# Mutating a nanobody against an IreB family protein

A lone methionine sits at this site, accompanied by a leucine and an isoleucine on a mostly helical, heavily charged surface. The target was an IreB family regulatory phosphoprotein from unclassified Lachnospiraceae, and the binder was a nanobody.

Target sequence: MASIDQTQFFKVEQERPLSASEILEIVYRANVEKGYDAVNQITGYLVSDDPTYITSHNDARKMVRRIERDEIIEELLLSYAKVKGWN

Starting nanobody: QVQLVQSGGGLVQAGGSLRLSCAASVRLSSLILVGWYRQAPGKQRELVADILSSGSTNYADSGKGRFTISRDNAKNTVYLQMNRLKPEDTAVYYCHALLYDPDDPDAWGQGTQVTVSS

Predicted starting complex, target first:
């Protein structure tokens, strides 16, 4: 076997997963930076499952490939419940 | 392909400080995040800190309050300032970047030895 690249070794042992909160932050800021109403654009994506609602600016549209819509909605509801003190 | 070139590190006495640098071959805004992992002999690699393209920072508990991550977008460079170093911080430190396309492999720096003597 050819030698095992140390870069490949580290890649196998550890990945840095992005949280729903981090994905939302990146997508939101990319929309704002491009001049869009980020809430409207993200809502359009969540309702339609059409990723073209998300700007391609800074490859933000590719971020939705890293998470399912129900995971995003769950994060938003948990955050809202916390802010409102329902728990 | 994104290249990360590390500098800094070395031998320091306990209580001392070091600053690690990681220069990217692309603009930092084209990366989801840049940060550091470390690996001590016989231990698993662990996250130390990272900074997102938004500017938000994350710190592992082991260095929280002692380590500060920052960036200079004009130089495409991320810094890890490590203060009040302890022998437990001895490890090889690796710069890491996460790319937007999930099919692209992560970028890793070459590694920098940090040794903290008591």
């Amino acid at each position: 076997m050819a030698s095992i690249d140390q870069t490949q070794f580290f890649k196998v042992e550890q990945e840095r997963p992005l949280s729903a909160s981090e994905i939302l932050e990146i997508v939101y800021r990319a929309n704002v930076e491009k001049g869009y109403d980020a809430v409207n654009q993200i809502t359009g994506y969540l309702v339609s499952d059409d990723p073209t609602y998300i700007t391609s600016h800074n490859d933000a549209r590719k971020m939705v490939r890293r998470i399912e819509r129900d995971e995003i909605i769950e994060e938003l509801l948990l955050s809202y419940a916390k802010v409102k003190g329902w728990n | 392909q994104v290249q990360l070139v590390q500098s800094g590190g070395g031998l320091v006495q306990a209580g001392g400080s070091l600053r690690l640098s990681c220069a990217a071959s692309v603009r930092l805004s084209s990366l989801i995040l840049v940060g550091w992992y470390r690996q001590a002999p016989g231990k698993q690699r662990e996250l130390v800190a990272d900074i997102l393209s938004s500017g938000s920072t994350n710190y592992a508990d082991s260095g929280k309050g002692r380590f500060t991550i920052s960036r200079d977008n004009a130089k495409n460079t991320v810094y890890l300032q490590m203060n009040r170093l302890k022998p437990e911080d001895t490890a090889v430190y690796y710069c890491h970047a996460l790319l937007y396309d999930p099919d692209d492999p992560d970028a890793w720096g070459q590694g920098t030895q940090v040794t903290v003597s008591s």

All structures and outcomes here were computed, and none was confirmed by experiment. Numbering runs sequentially along each chain and follows no antibody scheme.

## 1. N58Y

With N58Y in CDR2, computed binding went down. The nanobody's Asn58 had hydrogen-bonded to target Glu22, and the mutant could not be placed reliably. Tyrosine can also donate a hydrogen bond, but its hydroxyl probably reached too far for this partner.

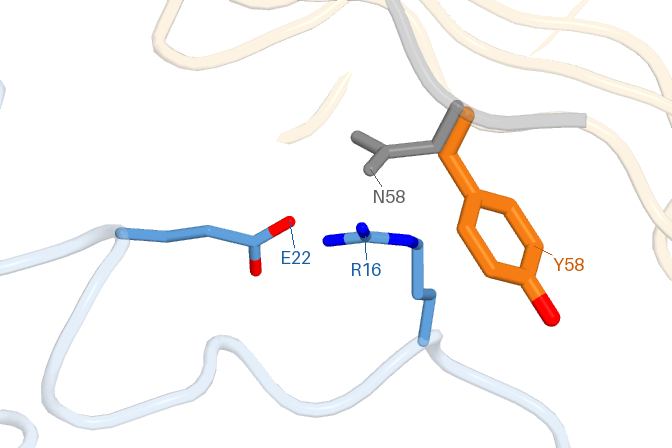
N58Y near target Arg16 and Glu22, with the old side chain gray, the new one orange and target residues blue. Here and below, any dashes link polar atoms that lie close in one sampled model; the text counts only contacts that most of the models share.

## 2. S29N

S29N in CDR1 left the modelled interaction about the same. Serine and asparagine both only grazed the target's Asn58, so the longer polar group found nothing new. The starting design remained the running best.

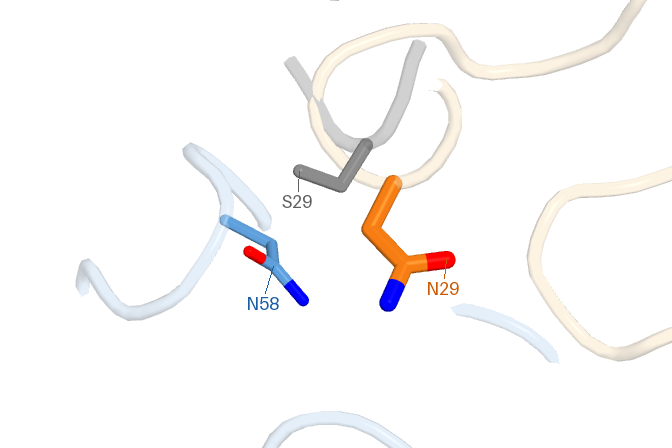
S29N beside target Asn58.

## 3. L98F

L98F in CDR3 was expected to hurt badly. Leu98 had rested against target Leu18, and the mutant gave no trustworthy complex. Both side chains are hydrophobic, which suggests that the trouble lay in the ring's size or flat shape.

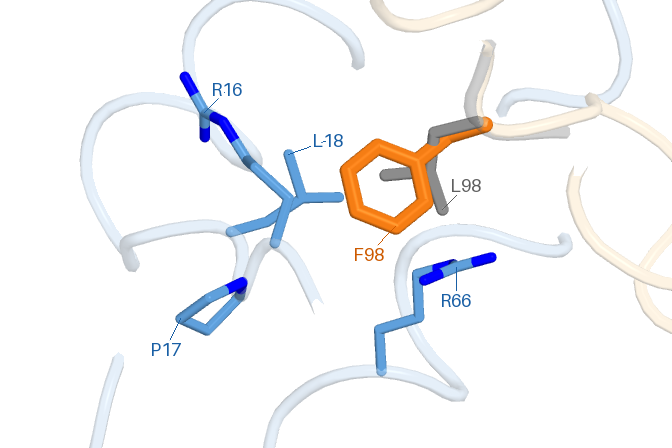
L98F laid onto the earlier pose, with target Arg16, Pro17, Leu18 and Arg66.

## 4. N58D

Computed binding dropped sharply with N58D, and the docking became uncertain. Aspartate is close to asparagine in size, but it replaced the hydrogen-bond donor facing target Glu22 with a negative charge, making repulsion a likely cause.

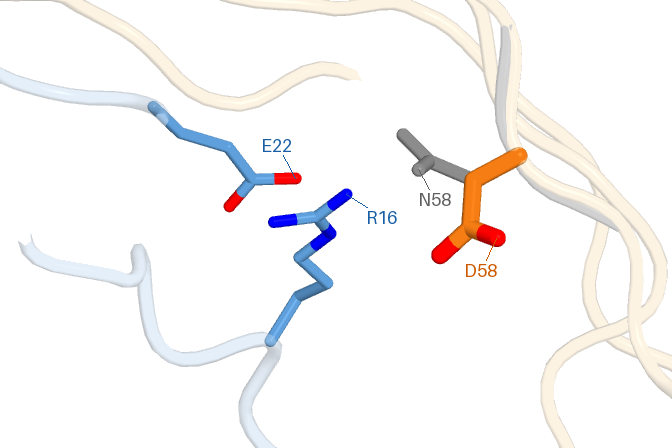
N58D laid onto the earlier pose, with target Arg16 and Glu22.

## 5. I32A

I32A in CDR1 made the modelled interaction stronger, and this mutant became the running best. Ile32 had touched target Leu18 and Met63, whereas alanine kept only Met63. Elsewhere, nanobody Leu98 gained contact with target Arg66, and nanobody Tyr100 with target Asn58. Trimming the side chain may have let CDR3 settle closer.

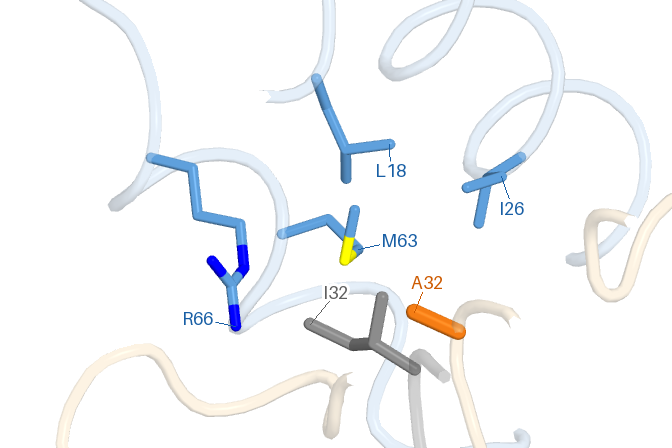
I32A with target Leu18, Ile26, Met63 and Arg66.

## 6. A32V

A32V made no real difference to computed binding, so alanine stayed. Valine kept the contact with target Met63 and recovered the one with Leu18. Apparently the position had room for valine, but reaching Leu18 from here offered little.

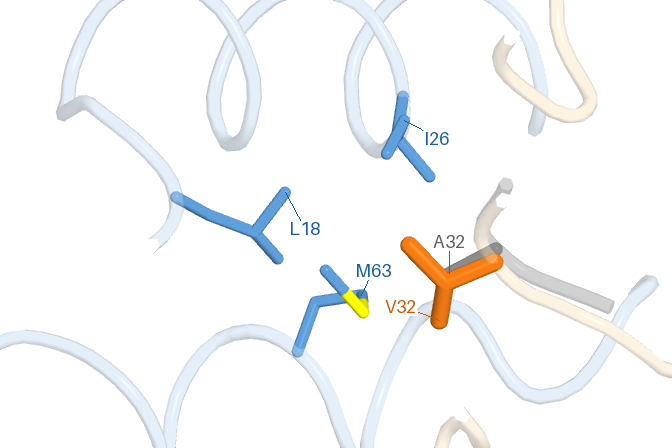
A32V with target Leu18, Ile26 and Met63.

## 7. Y100R

The modelled interaction got much weaker with Y100R in CDR3. Tyr100 had lain against target Ile26, Asn58, Asp59, Ala60 and Met63, with its backbone hydrogen-bonded to Arg66. No dependable arrangement emerged for arginine. A long, charged side chain probably suited this partly hydrophobic patch poorly, despite the nearby aspartate.

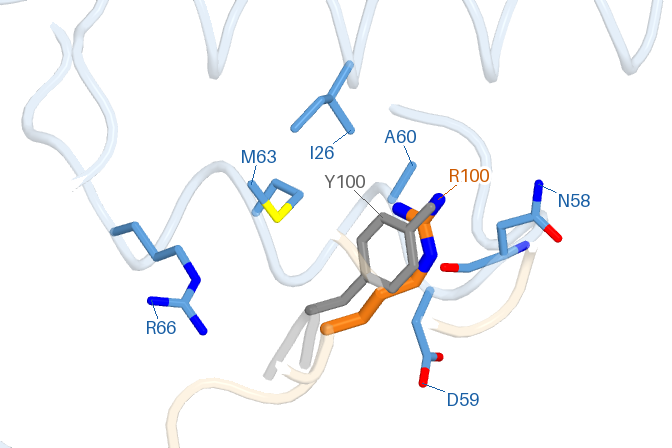
Y100R laid onto the earlier pose, with target Ile26, Asn58, Asp59, Ala60, Met63 and Arg66.

## 8. S53R

S53R in CDR2 sent computed binding far down. Ser53 had only brushed target Ile26, so lost contacts do not explain the result. Arginine may have been too large for the space, although the mutant's placement was too uncertain to tell.

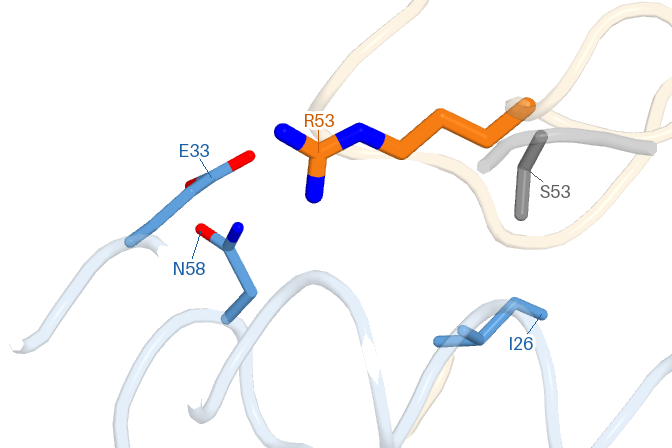
S53R with target Ile26, Glu33 and Asn58.

## 9. D101W

D101W in CDR3 greatly weakened the modelled interaction. Asp101 had formed salt bridges with target Lys62 and Arg65, and the mutant had no reliable fit. A bulky, neutral indole cannot make those bridges, which plausibly accounted for the loss.

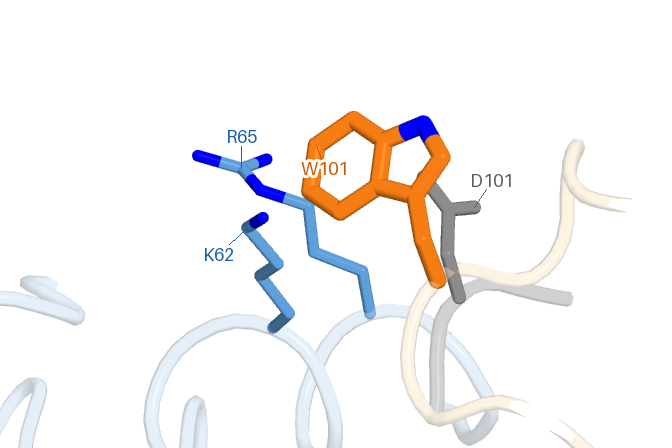
D101W with target Lys62 and Arg65.

## 10. Y100P

Computed binding went up with Y100P, which joined I32A in the running best. Proline gave up tyrosine's contacts with target Ile26, Asn58 and Ala60, while keeping Asp59, Met63 and the backbone hydrogen bond to Arg66. Its compact ring restricts the backbone and may have held CDR3 in a favorable shape.

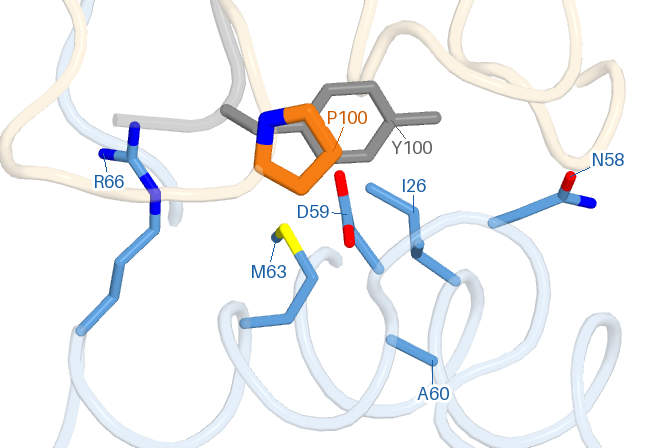
Y100P with target Ile26, Asn58, Asp59, Ala60, Met63 and Arg66.

## 11. S29N

S29N, now made alongside Ala32 and Pro100, was expected to help and was carried forward. Where serine had skimmed target Asn58, asparagine hydrogen-bonded to target Glu33. Nanobody Arg27 also gained a hydrogen bond to target Asn58. The same mutation had been neutral in mutant 2, so the intervening changes may have shifted how CDR1 met the target.

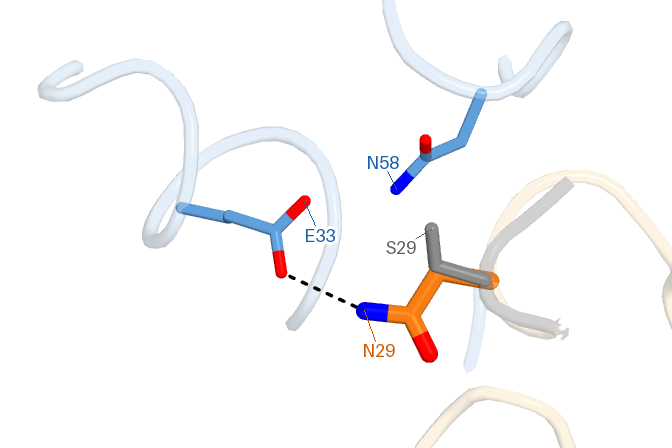
S29N with target Glu33 and Asn58.

## 12. P100F

With P100F, computed binding fell steeply. Phenylalanine kept proline's contacts and added target Ile26, Asn58 and Ala60, so the contacts alone do not explain the fall. Proline's effect on the backbone may have mattered more than the extra surface covered.

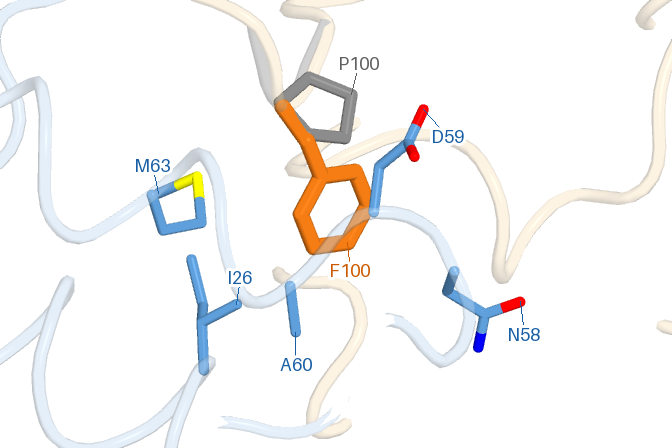
P100F with target Ile26, Asn58, Asp59, Ala60 and Met63, the old binder laid onto the new pose.

## 13. D106A

The modelled interaction held steady with D106A in CDR3, and the mutation was not kept. Aspartate had hardly reached target Glu15, while alanine sat against it. Target Arg16 gained a contact with nanobody Asn58 and lost one with nanobody Leu33. These small changes may have cancelled out.

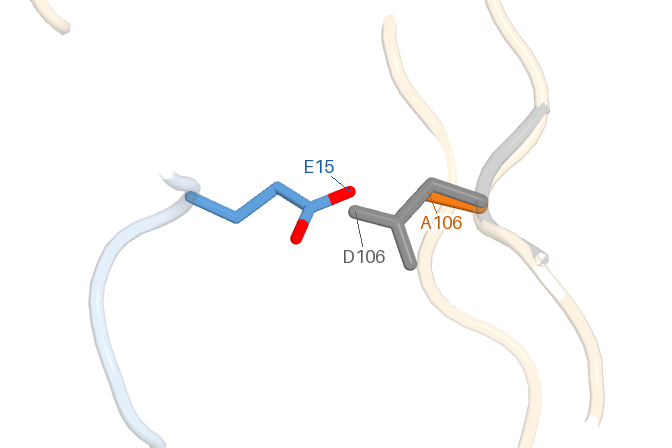
D106A with target Glu15, the old binder laid onto the new pose.

## 14. D50E

D50E in CDR2 was expected to hurt severely. Asp50 had made a salt bridge with target Arg16, and the glutamate mutant could not be docked with confidence. Since the charge was unchanged, the extra methylene probably spoiled the geometry of the pair.

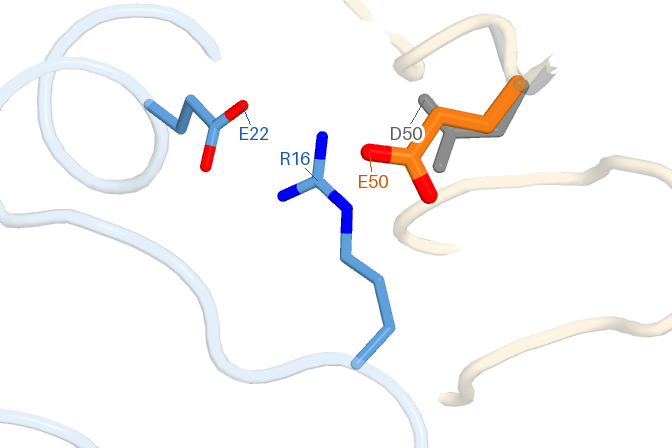
D50E laid onto the earlier pose, with target Arg16 and Glu22.

## 15. D101L

D101L brought a large drop in computed binding and left no credible pose. Like tryptophan, leucine removed the charge that had paired with target Lys62 and Arg65. Similar losses from two differently sized hydrophobic residues pointed to the missing carboxylate as the cause.

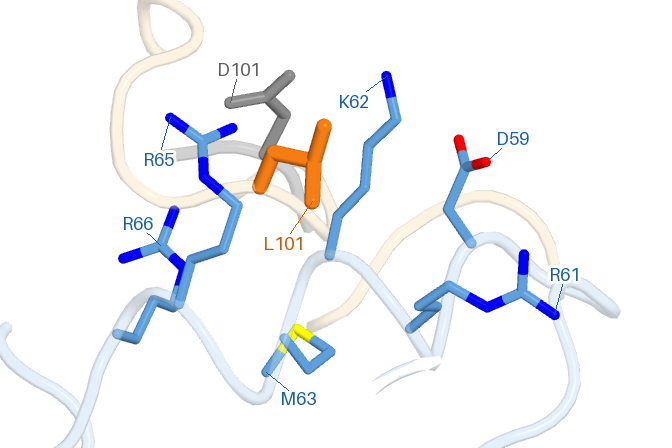
D101L laid onto the earlier pose, with target residues including Lys62, Arg65 and Arg66.

## 16. P102R

The modelled interaction got weaker with P102R in CDR3. Pro102 had nestled against target Arg65 and Arg66, whereas arginine touched Arg66 and hydrogen-bonded to its backbone. Nanobody Arg45 gained a salt bridge with target Glu13, but nanobody Asp101 and Asp103 both lost theirs with target Arg65, and nanobody Leu98 lost contact with Arg66. A flexible, positive residue here probably disturbed its acidic neighbors.

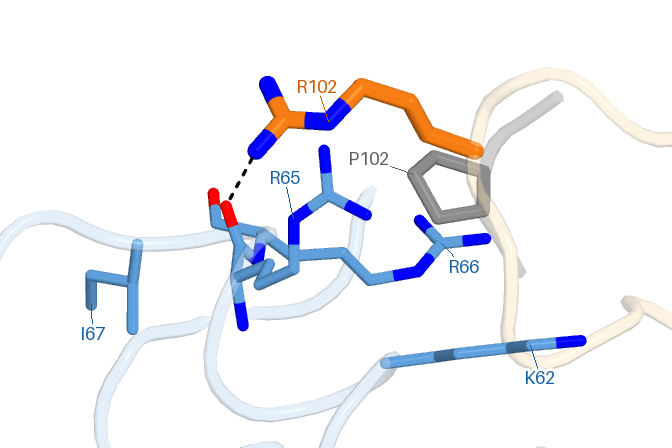
P102R with target Lys62, Arg65, Arg66 and Ile67.

## 17. P100Y

P100Y, which restored the original tyrosine, lowered computed binding a great deal. The ring regained target Ile26, Asn58 and Ala60 without losing proline's contacts. As with phenylalanine, broader contact apparently could not replace proline's compactness or rigidity.

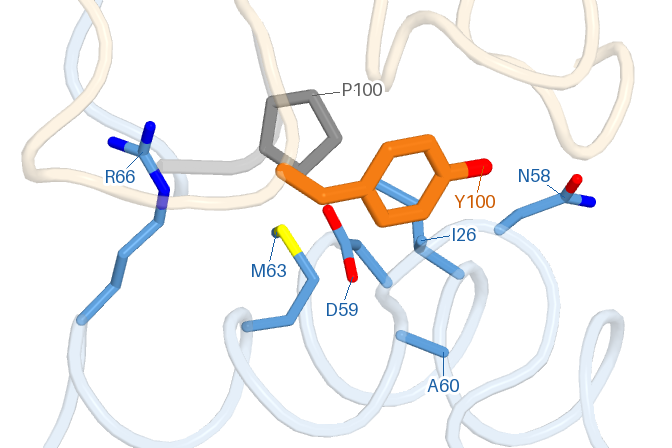
P100Y with target Ile26, Asn58, Asp59, Ala60, Met63 and Arg66.

## 18. L52K

L52K in CDR2 made the modelled interaction far weaker. Leu52 had leaned on target Glu22 and Ile26, and the mutant's position was unresolved. Lysine could in principle pair with the glutamate, but leucine's branched hydrophobic surface seems to have mattered more.

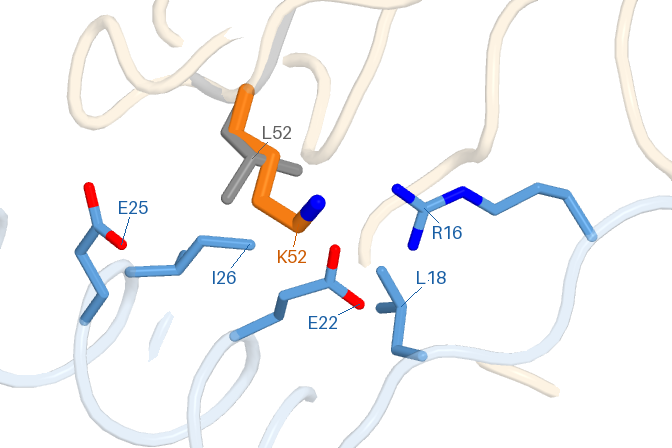
L52K laid onto the earlier pose, with target Arg16, Leu18, Glu22, Glu25 and Ile26.

## The final design and what the target wants

The best design overall combined S29N, I32A and Y100P: QVQLVQSGGGLVQAGGSLRLSCAASVRLNSLALVGWYRQAPGKQRELVADILSSGSTNYADSGKGRFTISRDNAKNTVYLQMNRLKPEDTAVYYCHALLPDPDDPDAWGQGTQVTVSS

Its computed binding was far stronger than that of the starting nanobody, although the interface was predicted with only moderate confidence.

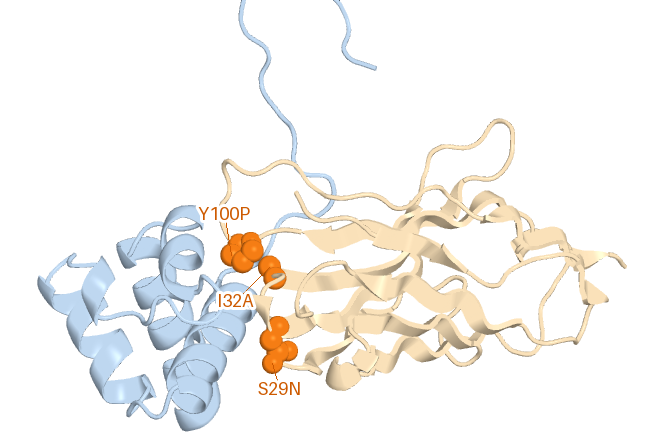
The final complex, with the target pale blue, the nanobody pale orange and the side chains that differ from the start as orange spheres.

The predictions favor compact, nonpolar binder residues around target Met63: alanine or valine at position 32 and proline at 100. They also favor keeping the binder's Leu98 against target Leu18 and its Leu52 against target Ile26.

On the polar surface, they favor binder Asp50 facing target Arg16, and binder Asp101 facing target Lys62 and Arg65, with Pro102 next to it in the loop. Asparagine was preferred at binder position 58, though its bond to target Glu22 was not among the final contacts, and at 29 once Ala32 and Pro100 were present. Binder Ser54 and Ser56 bonded to target Glu25, and binder Asp103 to target Arg65, but none of the three was mutated.

The predictions argue against aromatic rings at binder positions 98 and 100, positive charges at 52, 53, 100 and 102, hydrophobic replacements at 101, tyrosine or aspartate at 58, and a longer acid at 50.